Scientist: How does a binder grip a surface where oily side chains lie among charged ones, many of them acidic? Covering the first kind releases water, but burying the second without a partner is costly. That is the problem a nanobody faces on this DUF6894 domain-containing protein from Bradyrhizobium.

The target sequence is: MARYYFDLRDGAELFRDEEGVELPTVRAAEVEAVRALGGLVRDVEPAAEGRDMIIDVRNDDGPVSQVSLVFAINRHGSHS

The starting nanobody is: EVQLVESGGGLVQPGGSLTLSCAASGFTFSDYYMAWYRQAPGKKRELVAGISRRGRTNYMDSVKGRFTISRDNAKNSVYLQMNSLRAEDTAVYYCAAGRLLMFLVDYWGQGTLVTVSS

A model of the two together, with the target as the first chain:
């Protein structure tokens, strides 16, 4: 068990995690970061052109992993 | 069953203030991160403010110094004090709860509308 911290970068916005959560492995922390990014895309309407989101995973010794999600919406043709 | 019920929204003039409340039930409130999100028409739903289980707070840059999130574990409630309101703050505001992470949302409220207009 170690304490992991999850900082979210959503475009220009940064949300630092100063409390953290106890997880058994770095892989468990990476799984939770992936779940958080997927949920944000599913549960929150993405921007029209796309969205860049990054979670920086840290432990008490410093940075451990970075998990990112990038997508774009490319529209072909027009409707009027 | 889990419920998050927002209240306190309404029409307010620019520069005015509102306090949003969210009453929670159906889970152990003190074990959850709580947050406020907002969504304006045609825009993404965005994280506005979050508060950890131990009371540590985070804010989006555009609301820092104007908005204050707080929680009362005895009342199973989270609040958003909104001061110096601007037209760009107009949105539906949603209460959110997450057990593991502030931005891993397990439960959403139904939303309360805040309109900032003269």
């Amino acid at each position: 068990m170690a304490r992991y911290y999850f900082d979210l970068r959503d475009g220009a916005e940064l949300f630092r995690d100063e409390e953290g959560v106890e997880l058994p492995t770095v892989r468990a922390a990476e799984v939770e970061a992936v779940r958080a990014l997927g949920g944000l895309v599913r549960d929150v309407e993405p921007a029209a052109e796309g969205r860049d989101m990054i979670i920086d995973v840290r432990n008490d010794d410093g940075p451990v992993s970075q998990v990112s999600l990038v997508f774009a919406i490319n529209r072909h043709g027009s409707h009027s | 069953e889990v419920q998050l019920v927002e209240s306190g929204g309404g029409l307010v003039q620019p520069g005015g203030s509102l306090t949003l409340s969210c009453a929670a039930s159906g889970f152990t409130f003190s074990d959850y991160y709580m947050a406020w999100y907002r969504q304006a028409p045609g825009k993404k739903r965005e994280l506005v403010a979050g508060i950890s289980r131990r009371g540590r707070t985070n804010y989006m840059d555009s609301v820092k110094g104007r908005f204050t999130i707080s929680r009362d574990n005895a009342k199973n409630s989270v609040y958003l004090q909104m001061n110096s309101l601007r037209a760009e703050d107009t949105a539906v505001y949603y209460c959110a709860a997450g057990r593991l992470l502030m931005f891993l949302v397990d439960y959403w409220g139904q939303g309360t509308l805040v309109t900032v207009s003269s």

Colleague: Every structure and change in binding here is a computational prediction, not an observation. Numbering runs sequentially along each chain, without an antibody scheme. Each trial changes the best design so far, the incumbent, and is compared with it.

Scientist: How is binding affected by S52D, in the binder's CDR2?

Colleague: It isn't, really, in the prediction, so the starting design stays. S52 hydrogen-bonds to the target's E19, whereas aspartate puts a like charge beside it. New contacts elsewhere, including binder Y37 against target L40, may offset that cost.

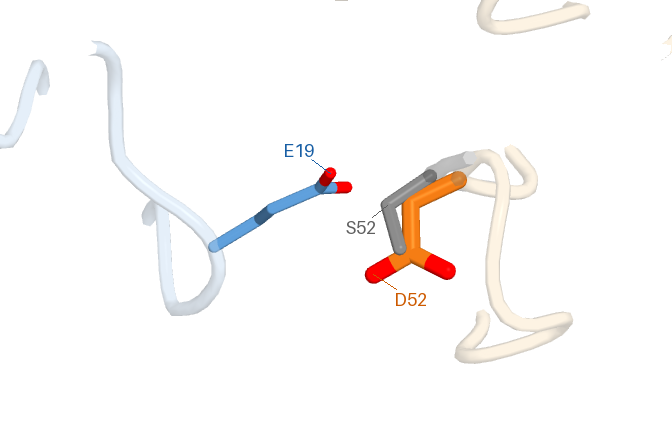
S52D beside target E19, with the old side chain gray, the new one orange and target residues blue. Only one of the repeated predictions is pictured each time, with dashes for its possible hydrogen bonds; the description keeps to bonds found in a majority of the models.

Scientist: Is S52R bad news for binding?

Colleague: Yes, it's predicted to be bad news, and serine stays. A positive charge might seem suited to the target's E19, but arginine cannot be placed reliably. Perhaps it is too long for the spot where serine makes its hydrogen bond.

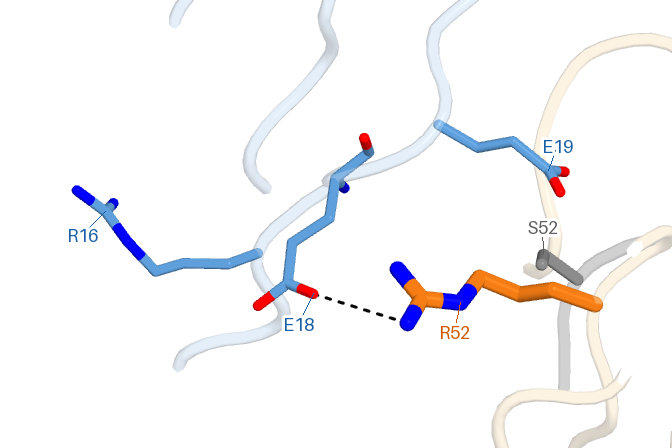
S52R with target R16, E18 and E19.

Scientist: Does L104R, in CDR3, weaken the interaction?

Colleague: No, the modelled interaction is essentially unaffected, and the incumbent stands. Like leucine, arginine rests against the target's R35 and A36. It adds a salt bridge to target E32 but brings its charge near R35, so attraction and repulsion may cancel.

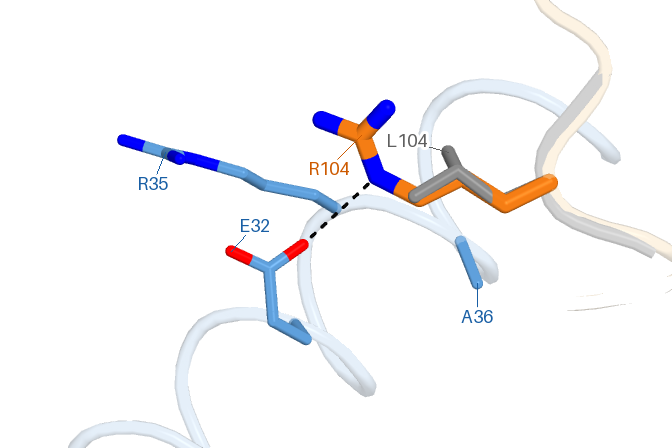
L104R with target E32, R35 and A36.

Scientist: Does L101F compromise binding relative to the incumbent?

Colleague: No, it's a predicted improvement, and it is carried forward. In CDR3, leucine touches only the target's F6, while phenylalanine also reaches E32 and A36 on the helix. The ring plausibly fills the space between strand and helix better. The binder's F103 rearranges too, leaving target A36 and I55 and meeting F15.

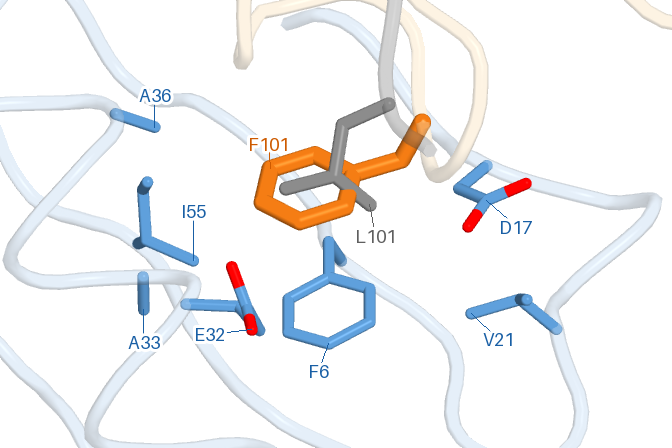
L101F among target F6, E32 and A36.

Scientist: Can you tell me whether F103V improves or worsens binding?

Colleague: Neither; it looks neutral in the prediction, so F103 stays. That CDR3 ring lies against the target's D7, L8 and F15, and valine keeps only L8. Framework contacts may compensate, as binder R45 meets target V44 and binder W108 meets target D43.

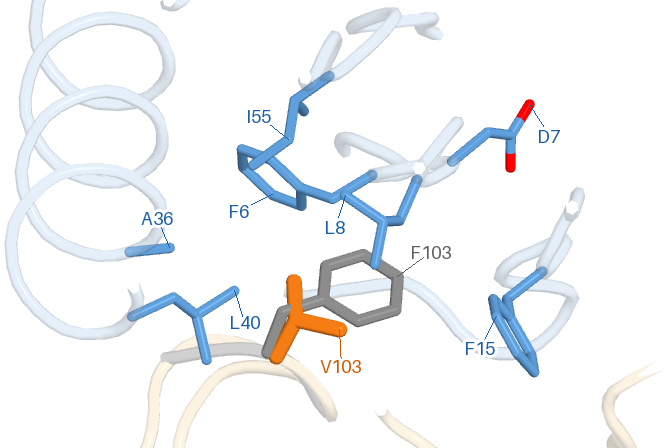
F103V near target D7, L8 and F15.

Scientist: Predict the effect of N58W on complex formation.

Colleague: Complex formation is predicted to be strongly disfavoured, and the change is dropped. In CDR2, N58 hydrogen-bonds to the backbone of target R16. Tryptophan leans on target F15 instead, but the binder shifts and its K44 loses a salt bridge to target D10. The bulk may be pushing it out of place.

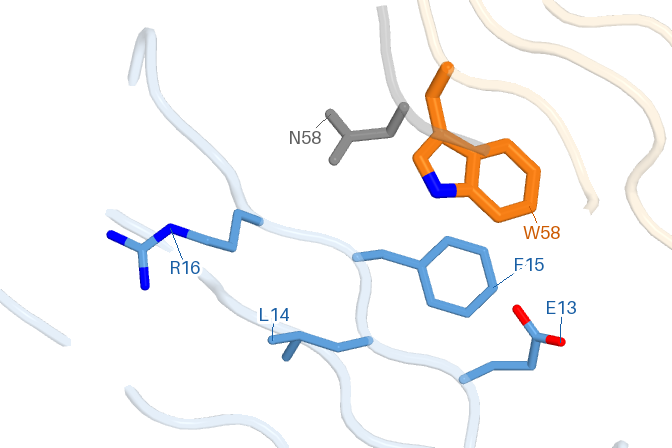
N58W beside target F15 and R16.

Scientist: How is binding affected by F101Y?

Colleague: Very negatively, by the prediction, so F101 remains. Phenylalanine nestles among the target's F6, E32 and A36, whereas tyrosine yields no dependable arrangement. Its hydroxyl may lack room or a partner, though there are no contacts to confirm that.

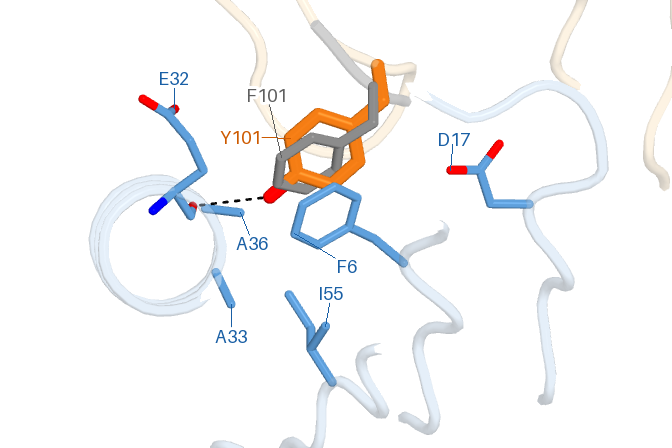
F101Y among target F6, E32 and A36.

Scientist: Would R54G, in CDR2, be bad news for the binder?

Colleague: Yes, it's bad news for predicted binding, and R54 is retained. Glycine keeps the backbone hydrogen bond to target E19 and removes a like charge near target R3, but gives up arginine's packing against E19. That loss, or a floppier loop, may outweigh the relief.

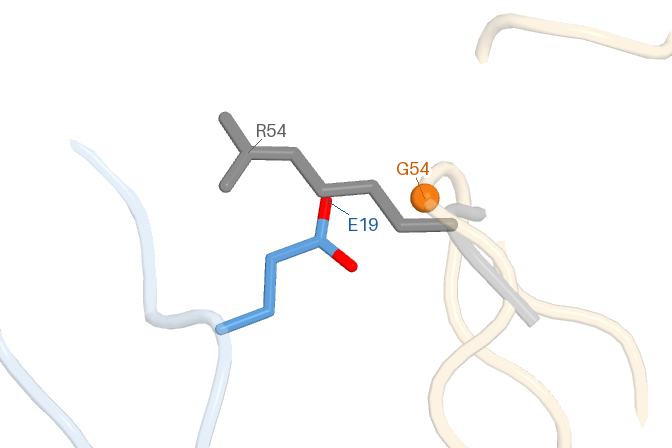
R54G beside target E19.

Scientist: Does N58I weaken the interaction with the target?

Colleague: No, the computed interaction tightens, and I58 joins F101 in the incumbent. The hydrogen bond to target R16's backbone gives way to nonpolar contact with target F15, which isoleucine seems to reach without tryptophan's bulk. Meanwhile target E19 gains a hydrogen bond from binder Y33 and loses its salt bridge with binder R53.

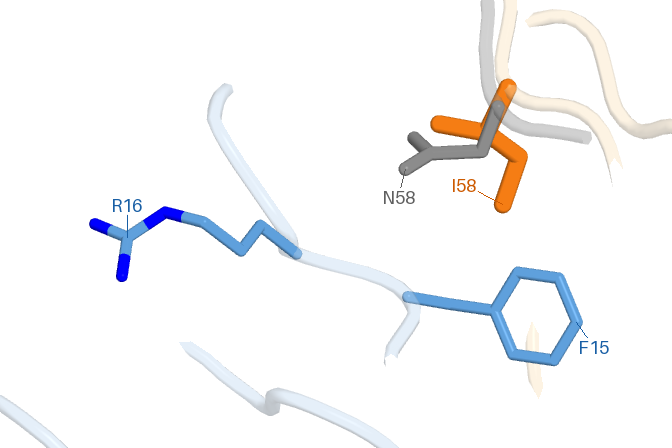
N58I beside target F15 and R16.

Scientist: Does F101M compromise binding relative to that incumbent?

Colleague: Yes, it is expected to compromise it severely, and it is set aside. Methionine touches the same target residues, F6, E32 and A36, so those contacts alone don't explain it. A flexible chain may fit less snugly than a ring, and binder K44 also loses its salt bridge to target D10.

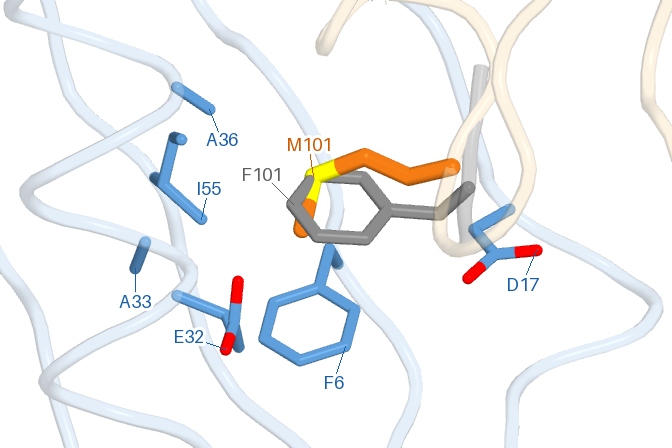
F101M among target F6, E32 and A36.

Scientist: Does I58F improve or worsen binding?

Colleague: It worsens predicted binding greatly, so isoleucine stays. Phenylalanine gives up the target's F15 and only grazes R16, while the binder's Y37 and K44 lose their respective holds on target L40 and D10. Taken with tryptophan, this suggests that large rings fit poorly here.

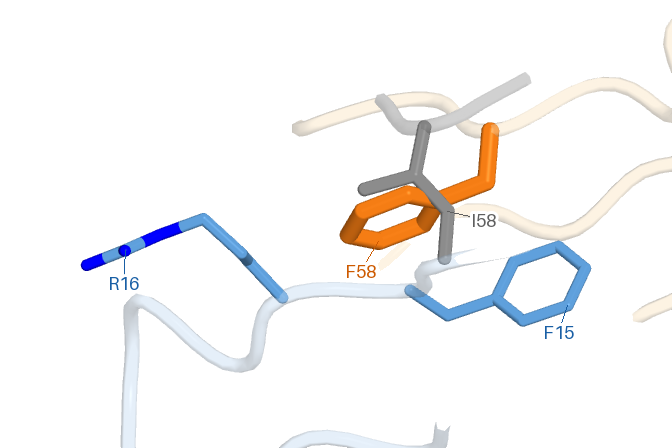
I58F beside target F15 and R16.

Scientist: What is the prediction for complex formation with F103L?

Colleague: It is predicted to be heavily disfavoured, and the incumbent is unchanged. Phenylalanine sits against the target's L8 and F15, but leucine's position is too uncertain to interpret. Reduced size alone can't be the reason, since the smaller valine is tolerated in an earlier design.

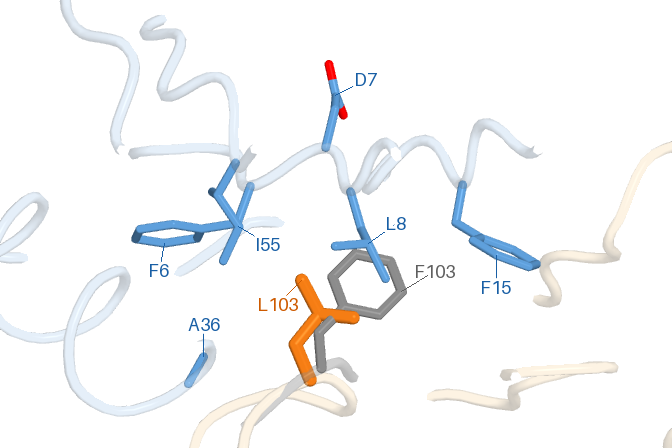
F103L near target F6, L8 and F15.

Scientist: How is binding affected by F103M?

Colleague: Negatively, by a large computed margin, so it isn't kept. Methionine is hydrophobic, yet no trustworthy placement emerges to replace the ring's contacts with target L8 and F15. Oiliness alone appears insufficient.

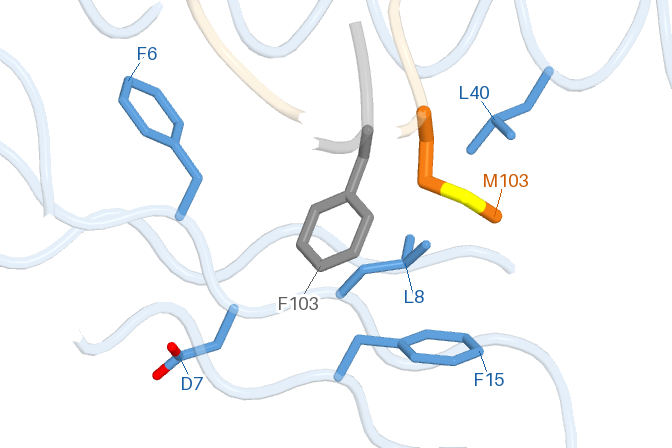
F103M near target L8, F15 and L40.

Scientist: Is F103W bad news for binding?

Colleague: No, it's predicted to be good news, and W103 enters the incumbent. Tryptophan keeps the target's L8 and F15, spreads over F6, D7, R16 and D17, and hydrogen-bonds to the backbone of F6. Its broad ring system carries an NH donor that phenylalanine lacks, which probably suits a hydrophobic patch with backbone within reach.

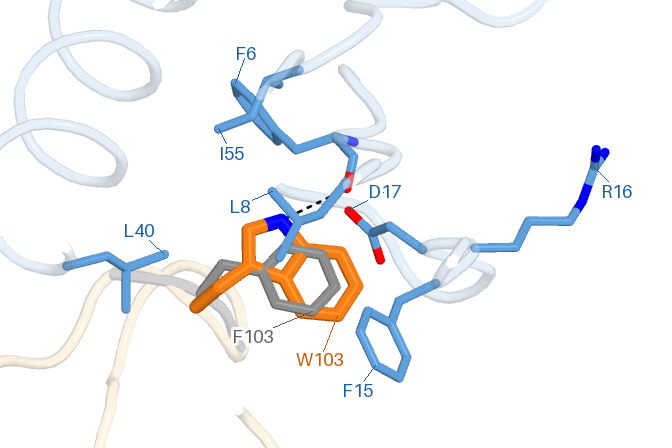
F103W among target F6, L8, F15, R16 and D17.

Scientist: Does F101T weaken the interaction?

Colleague: Yes, it weakens the modelled interaction sharply, and phenylalanine stays. Threonine has no well-defined placement. Being short and polar, it presumably cannot span from the target's F6 to E32 and A36 as the ring does.

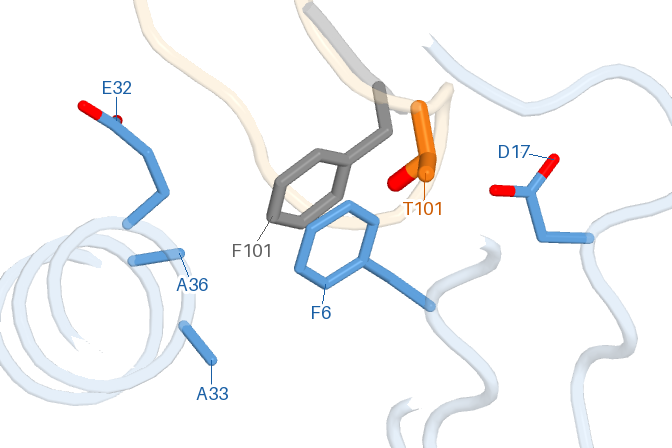
F101T among target F6, E32 and A36.

Scientist: Does W103T compromise binding relative to the incumbent?

Colleague: Yes, badly, according to the prediction, so W103 remains. The variant's geometry is unresolved, but threonine seems unlikely to reproduce either tryptophan's wide coverage or its hydrogen bond to the backbone of target F6.

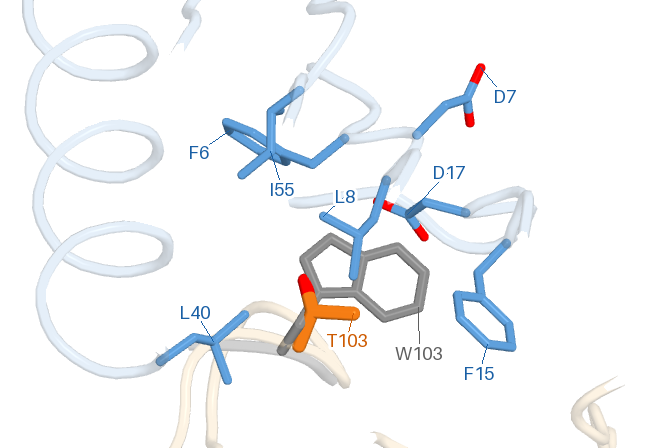
W103T laid onto the earlier design's pose, with target F6, L8 and F15.

Scientist: Can you tell me whether L104R improves or worsens binding in this incumbent?

Colleague: It improves predicted binding and is adopted. Leucine here touches the target's E32, R35 and A36. Arginine keeps R35 and A36 and forms a salt bridge with E32, despite R35's like charge. These are the same contacts it makes in its earlier, neutral trial, so they don't explain the difference. The intervening changes may together seat the loop more favourably.

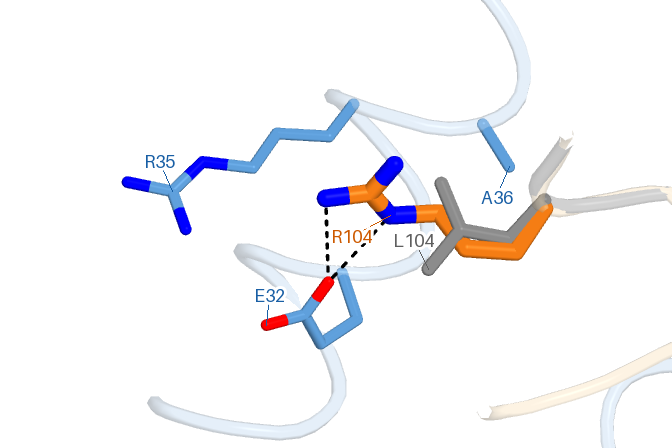
L104R with target E32, R35 and A36.

Scientist: Predict the effect of F101A on complex formation.

Colleague: It is predicted to be strongly disfavoured, and F101 is kept. No reliable structure emerges with alanine. A lone methyl group would probably leave a gap where the ring meets the target's F6, E32 and A36.

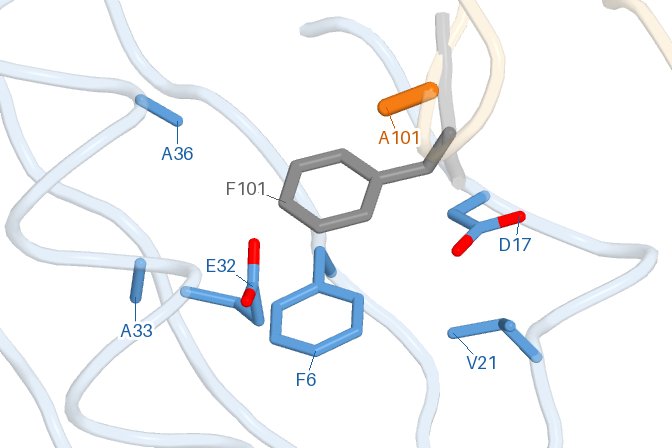
F101A among target F6, E32 and A36.

Scientist: Which design comes out best overall?

Colleague: The one carrying N58I/L101F/F103W/L104R, which is predicted to bind far better than the start, with a confidently modelled interface. Its sequence is: EVQLVESGGGLVQPGGSLTLSCAASGFTFSDYYMAWYRQAPGKKRELVAGISRRGRTIYMDSVKGRFTISRDNAKNSVYLQMNSLRAEDTAVYYCAAGRLFMWRVDYWGQGTLVTVSS

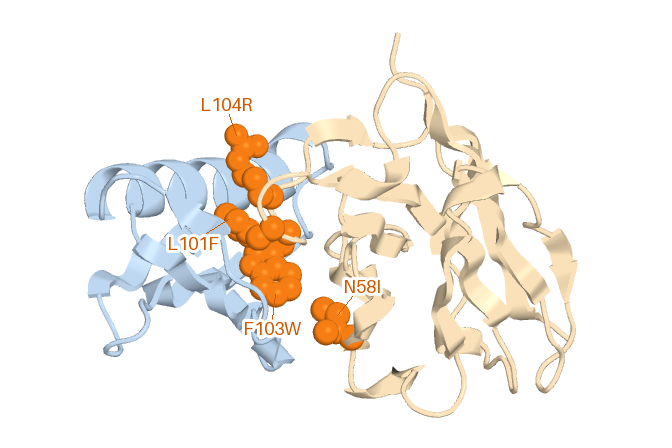
The whole final complex, with the target pale blue, the binder pale orange and side chains that differ from the start as orange spheres.

Scientist: So what does this target want from a binder?

Colleague: The predictions favour particular aromatic side chains in CDR3. At binder position 101 that means phenylalanine, bridging the target's F6 and the helix at E32 and A36. At 103 it means tryptophan, covering target L8 and F15 while hydrogen-bonding to F6's backbone. In CDR2, position 58 does best with a compact hydrophobe, isoleucine, against target F15. With those in place, arginine at 104 is favoured, pairing with target E32.

Around that core, the binder's Y33, S52, R53 and R54 gather at target E19. The framework takes part as well, with binder K44 pairing with target D10 and binder Y37 resting on target L40. Both contacts vanish in several of the poorest variants.

Scientist: And what should a designer avoid?

Colleague: The predictions argue against large rings at binder position 58, arginine at 52 and glycine at 54. At 101, tyrosine, methionine, threonine and alanine all fall far behind phenylalanine. At 103, leucine, methionine and threonine fare very poorly, although valine matches phenylalanine in the one design where it is tried. Overall they favour side chains whose shape fits the spot, since hydrophobicity or an opposite charge alone is no guarantee on this surface.